# Side chains at the interface of a minibinder and ribosomal protein uL11

Let us begin with an arginine. It sat on a strand of our target, the large ribosomal subunit protein uL11 from Opisthokonta, surrounded by acidic and hydrophobic side chains from a 94-residue minibinder.

Here is the target: MAAKAAKKSGEIIGRLRTYIPAGKASASPPLGPQLGQKGVNISQFCKEFNDKTKDFKPGVPIPTRITFKADRSYTFETTMPPVSYFLKQAAGIEKGASKPGREIAGLVTFKHIYEIAKVKKTDKVFQNASLETVCKSIIGSARSMGIQVIDGRTVDDSG

And here is the starting binder: MEKKIKKFLEKMMDKVKKMRYEENGIEPLISSAEFNFYANQMYDILMKYKDIDKEKLKEELEDQLEEILDEIAFSEEIEKYAWEKLEKLLELIN

The two are predicted to dock like this:
């Protein structure tokens, strides 16, 4: 009813950024109480989120931004799993290095970097950048985590 | 003007980087190259829209910052800082 008038009364009253496991959103803490504080129907949100994320492997961390409005409605947007998640999967590790630059926690190839970049390029933050630029950003993330990037066929020094 | 705007965005992102380090330590660590990437994104939007439509510019910069924060920030302190700086940037270019 109040779609046009609600622009002023539907003003954003808060945002929640969190990782929600794909297909496993539930009323359990911490998500349920966070949604409940905003007057949102928790069960409805969880059903919508789980349906939206049904094509992912259950439990994969999905970055989710939930926007709460004054009329108790909400919207939410999801992005592809974090670059750090993909890098850990590709390297076969659960944690990055405690001292990046001094220790190496894992290895990935440039092919892994390109595949991650293609997936992340579907996210709005990366969609307008060239694939090469996105790859450079991902290489930086790998090095920050102590993950060494190599040519999977040979040790190659292009520089 | 363009040089000042670019430096503003670089300083903004450098501060966000420092706040991220203080909150998360090493993991997930985001490199200076990634923060330069984010500063360049906002700069590119500004250059695209500054002479076209001030309301569209504001909307696009706000949307871009939301997307950047989705990737790098899960802290009210970082979000508050980032939004305050965007507001200041919009005043400078008005």

That arginine was Arg17, and beside its strand the site extended onto helices bearing Val125, Phe126 and Ser137. Every structure here was predicted, and every change in binding was computed from those structures rather than measured. Each variant was built on, and compared with, the best design so far, which I will call the reference.

## 1. F74A

We started in a binder loop, where Phe74, resting against the target's Arg17, was cut back to alanine. According to the prediction, this variant bound far better than the starting design.

Ala74 only grazed Arg17. Elsewhere, binder Leu29 gained packing against target Tyr19 and Pro82 and a backbone hydrogen bond to Ser84, while binder Glu34 and Glu66 lost some packing. Removing the ring probably let the binder settle differently. F74A was carried forward as the reference.

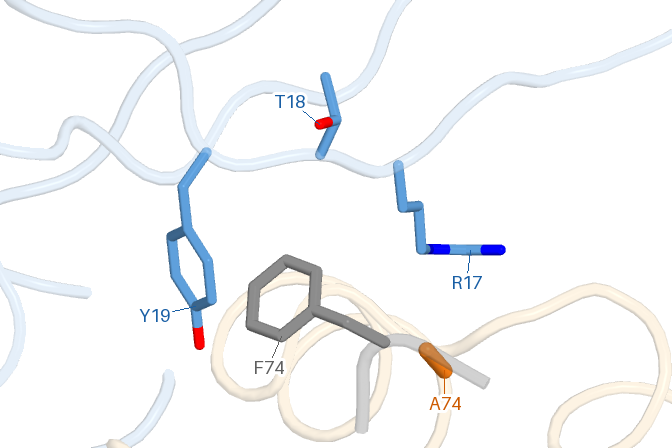
F74A near target Arg17, Thr18 and Tyr19, with the old side chain in gray, the new one in orange and target residues in blue. The close-ups each come from a single predicted structure, whose polar contacts are dashed; the description keeps to bonds found in a majority of the models.

## 2. F37Y

Phe37, on the binder's second helix, nestled among target Phe126, Ala129, Thr133 and Ser137, and this mutation added a hydroxyl to its ring. The predicted consequence was greatly weakened binding.

No reliable arrangement of the complex emerged, so I can only infer that the hydroxyl lacked room or a hydrogen-bonding partner. The reference stood.

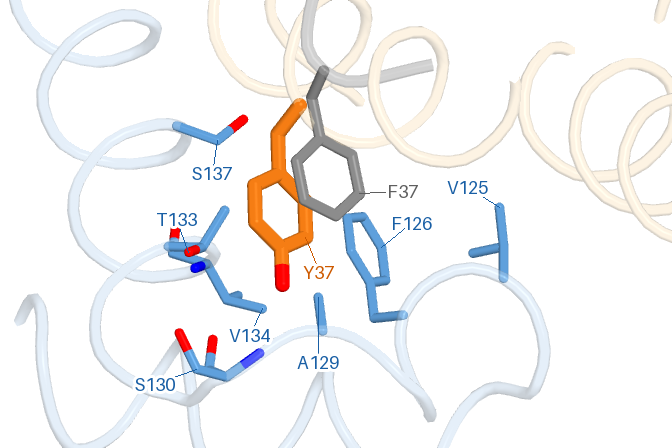
F37Y laid onto the reference pose, among target Phe126, Ala129, Thr133 and Ser137.

## 3. F37E

Next, glutamate replaced the same phenylalanine in its seat beside target Phe126. This went down as a large computed regression from the reference.

Again the binder could not be placed with confidence. Burying a carboxylate without a countercharge is costly, which likely mattered in this uncharged patch. Phe37 stayed.

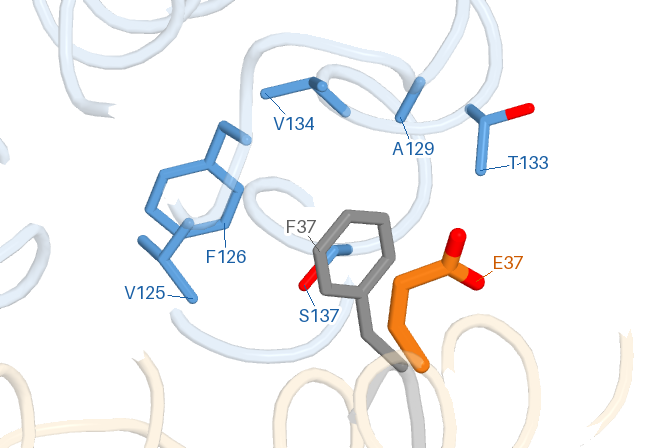
F37E superimposed on the reference pose, facing target Phe126, Ala129, Thr133 and Ser137.

## 4. F37W

What about tryptophan, where binder Phe37 met target Phe126 and its neighbors? Our calculations indicated that F37W strongly disfavored complex formation.

Here too the binding geometry was uncertain. Aromatic character was apparently not enough, and the double ring may have been too big for the pocket. The reference was unchanged.

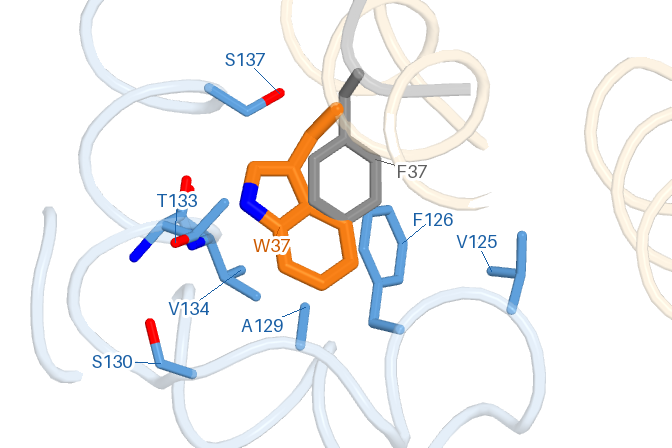
F37W overlaid on the reference pose, with target Val125, Phe126, Thr133 and Ser137.

## 5. E27Y

Binder Glu27, a loop residue, formed a salt bridge with target Lys88 and a hydrogen bond to the backbone of Gly96. With tyrosine there, the variant was predicted to bind about as well as the reference.

Tyr27 found no lasting partner. Water competes well for exposed polar groups, so the lost interactions may have been worth little. The mutation was not kept.

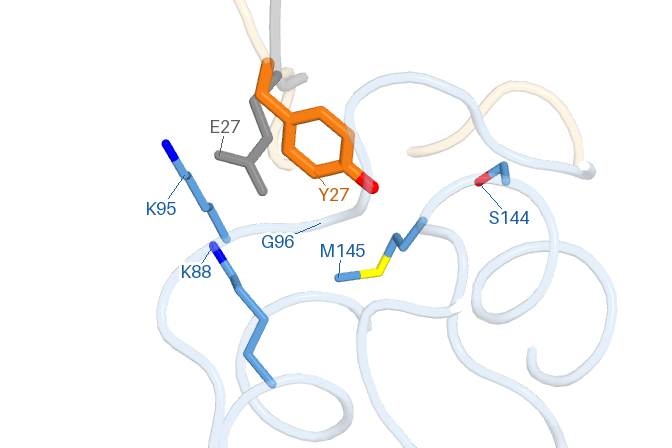
E27Y beside target Lys88, Lys95 and Gly96.

## 6. D70E

On the binder's third helix, Asp70 paired with both Arg17 and Arg65 of the target and also packed against the latter. Lengthening it to glutamate had the modelled consequence of weakening binding.

Glu70 held on to Arg65 and added a hydrogen bond to its backbone, but lost the salt bridge to Arg17. Notice that the charge was identical: aspartate seemed to have the reach that suited both arginines at once. It stayed in the reference.

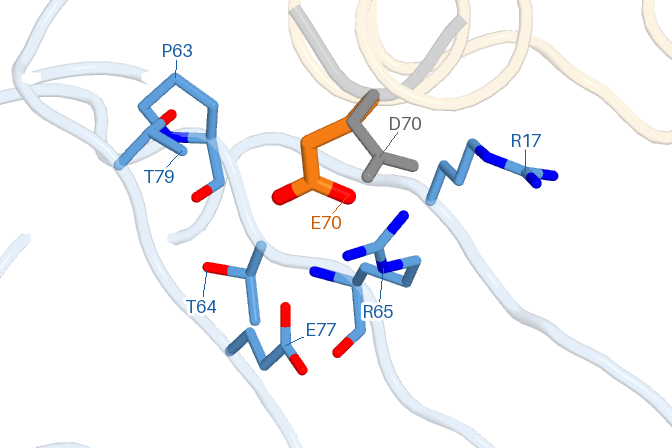
D70E with target Arg17, Pro63 and Arg65.

## 7. R20D

Arg20, on the binder's first helix, merely brushed target Tyr19 before it became aspartate. In the calculations, this was a large step back from the reference.

Asp20 made no persistent contact, and binder Glu71 lost its backbone hydrogen bond to Tyr19. Perhaps a short, negative side chain disturbed the fit nearby, although the contacts hardly explained so large an effect. We left this variant behind.

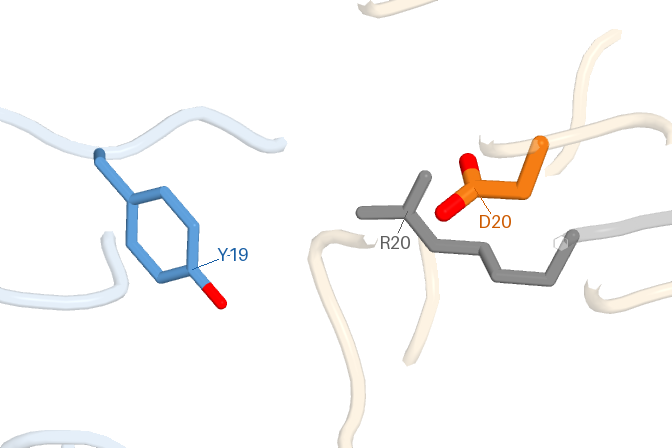
R20D shown with target Tyr19.

## 8. E71W and A73Y

Here two aromatic residues arrived together. Binder Glu71, on the third helix, had a salt bridge to target Lys120, a backbone hydrogen bond to Tyr19 and packing against Val125, though it lay near the like-charged Asp123. Binder Ala73, in the following loop, lay against target Thr18 and Tyr19. Our calculations indicated that the pair strongly disfavored the complex.

There was no trustworthy structure to inspect. Crowding at either position, or the lost charge, could have been responsible. Neither mutation was retained.

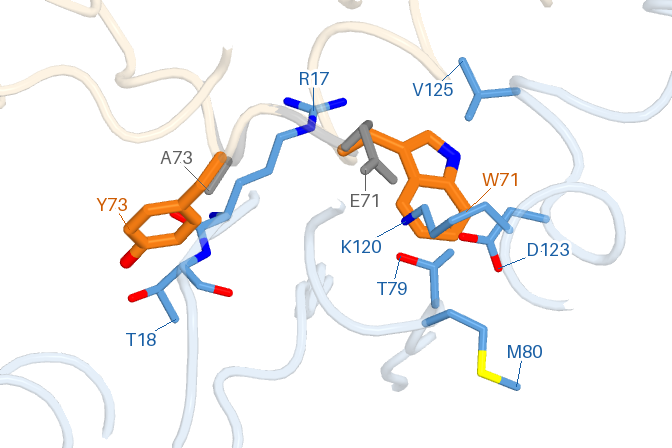
E71W and A73Y laid onto the reference pose, near target Arg17, Thr18, Lys120 and Asp123.

## 9. L29M and E71M

Methionine then replaced both Glu71, the partner of target Lys120, and the binder's loop residue Leu29, which touched target Tyr19, Pro82 and Ser84. According to the prediction, this variant bound worse than the reference.

Met29 preserved leucine's contacts and also reached target Pro61. Met71 kept the backbone bond to Tyr19 and leaned on Asp123, but gave up Lys120 and Val125. I suspect the missing salt bridge, though neither mutation was tested alone. The reference held.

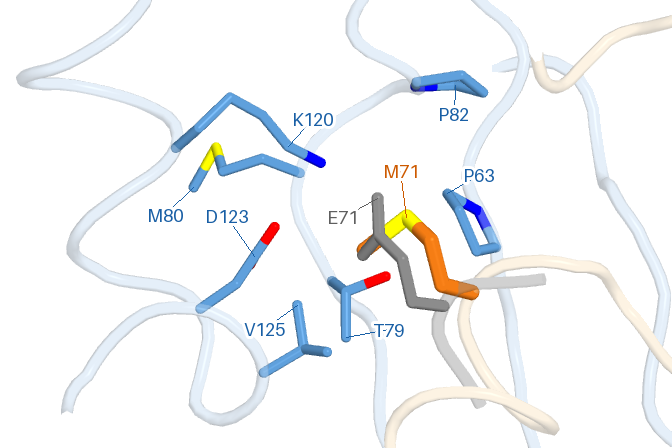
E71M among target Lys120, Asp123 and Val125.

## 10. R20Y and D63E

Binder Arg20, in glancing contact with target Tyr19, now became tyrosine, while Asp63, which had no regular partner from its place on the third helix, became glutamate. The computed consequence was strengthened binding.

Tyr20 skimmed Tyr19, Glu63 just reached target Lys124, and binder Glu27 lost its salt bridge to Lys88. These contacts did not explain the gain, and neither mutation could claim it alone. Both entered the new reference, alongside F74A.

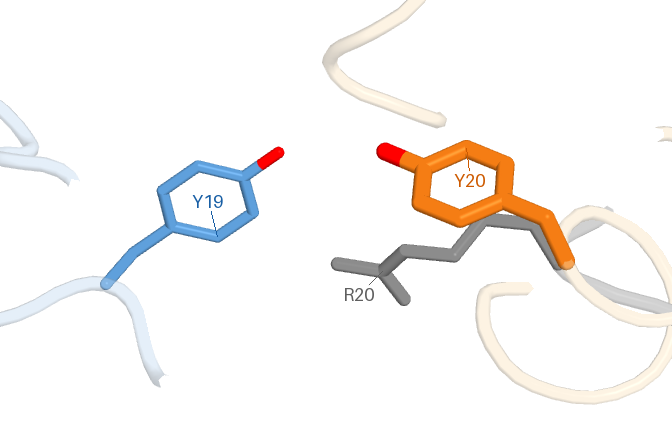
R20Y next to target Tyr19.

## 11. Q64D and E66N

On the binder's third helix, Gln64 hydrogen-bonded to the backbone of target Val125, and Glu66 formed salt bridges with Arg17, Arg65 and Arg15. Changing them to aspartate and asparagine, respectively, registered as essentially no change in predicted binding.

Asp64 scarcely met Val125, and Asn66 offered only a hydrogen bond to Arg17. Either the original interactions contributed little or the mutations offset each other. We kept the reference.

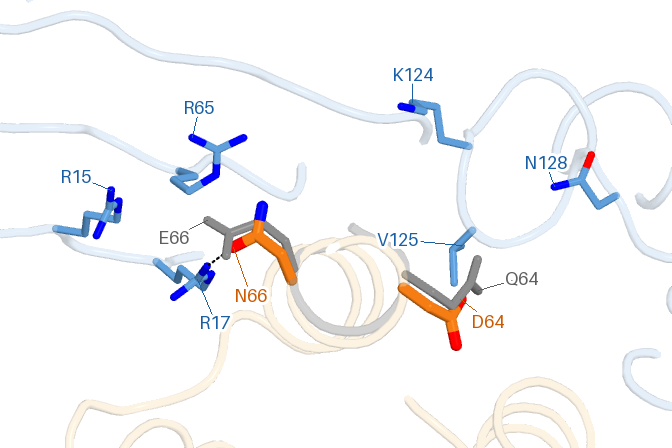
Q64D and E66N with target Arg15, Arg17, Arg65 and Val125.

## 12. S31V and F37L

The binder's loop residue Ser31, which touched and hydrogen-bonded to target Ser141, became valine, and Phe37, in the pocket by target Phe126, became leucine. Our calculations indicated that together they disfavored complex formation.

Val31 lost the hydrogen bond but packed against target Ser141, Ser144 and Met145. Leu37 reached only Ser137, and binder Ala33 lost contact with target Gly140. An underfilled pocket would fit the earlier sensitivity of position 37, but valine may have contributed too. Both mutations were dropped.

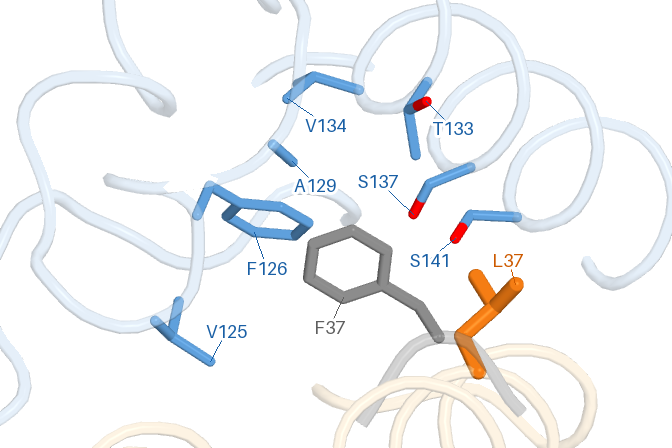
F37L facing target Phe126, Ala129, Thr133 and Ser137.

## 13. A73E

Binder Ala73, by now tucked against target Arg17, Thr18 and Tyr19, was changed to glutamate. The prediction had this variant binding far worse than the reference.

It yielded no dependable placement of the binder. You might expect an acid to suit the nearby arginine, but there was probably room for only a small side chain, a reading also consistent with the variant containing A73Y. Alanine remained.

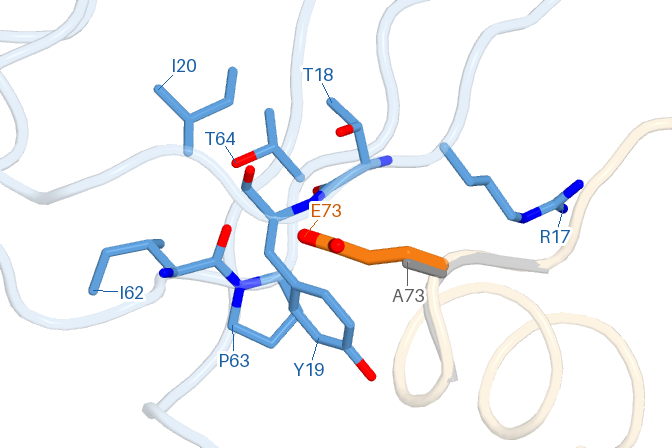
A73E placed on the reference pose, against target Arg17, Thr18 and Tyr19.

## 14. L29Y

Binder Leu29 lay across target Tyr19, Pro61 and Pro82, with a backbone hydrogen bond to Ser84. The expected consequence of putting tyrosine there was roughly preserved binding.

Tyr29 made all the same contacts, as methionine had earlier. This surface seemed to accept several large side chains, and the backbone bond survived each swap. The reference kept leucine.

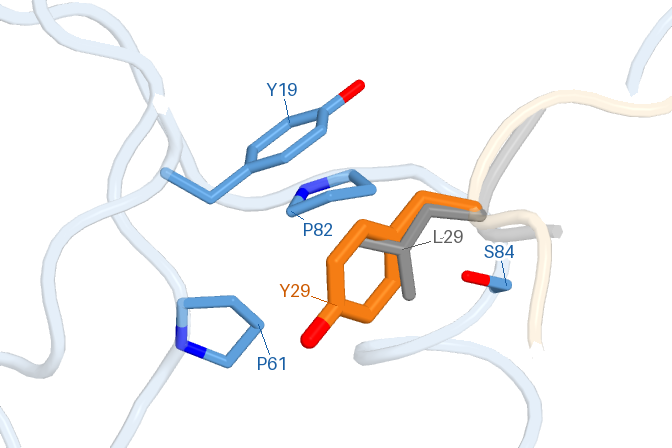
L29Y with target Tyr19, Pro61, Pro82 and Ser84.

## 15. E67S

Glu67, on the binder's third helix, rested against target Lys124 and Val125, and was shortened to serine. This counted as a predicted improvement on the reference.

Ser67 still touched both residues, while binder Glu63, a helical turn away, gained a salt bridge with Lys124. The smaller side chain plausibly cleared the way for that pairing. E67S was carried forward.

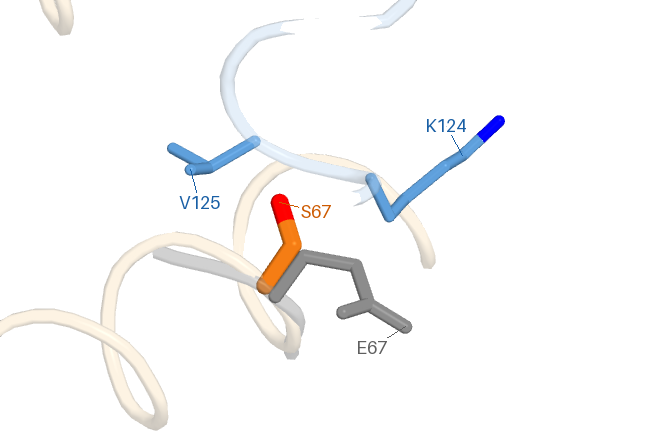
E67S beside target Lys124 and Val125.

## What the target asked of a binder

The best design overall combined F74A, R20Y, D63E and E67S. Its interface was modelled with confidence, and it was predicted to bind far better than the start.

Here is its sequence: MEKKIKKFLEKMMDKVKKMYYEENGIEPLISSAEFNFYANQMYDILMKYKDIDKEKLKEELEEQLESILDEIAASEEIEKYAWEKLEKLLELIN

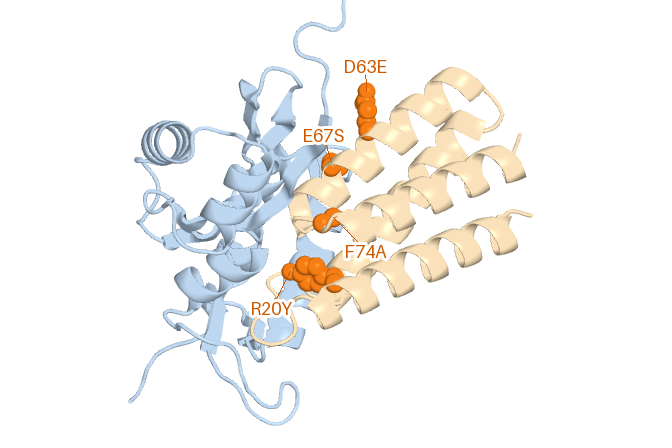
The whole final complex, with the target in pale blue, the binder in pale orange and side chains that differ from the start as orange spheres.

So what should you take away? Against the target's helices, the predictions favored phenylalanine at binder position 37, filling the pocket by Phe126. Against its strands, they favored aspartate at 70, spanning Arg17 and Arg65, and small alanines at 73 and 74. Position 29 took leucine or tyrosine over the target's Tyr19 and prolines, and serine was preferred to glutamate at 67, beside Lys124. Glutamate at 71, facing target Lys120, and the combination of binder Tyr20 and Glu63 were also favored, though only on evidence from double mutations.

The predictions argued against enlarging position 37 or making it polar, lengthening the acid at 70, putting aspartate at 20, and adding bulk at 73 or 74. Even around Arg17, they favored an acid only where its length and position fitted.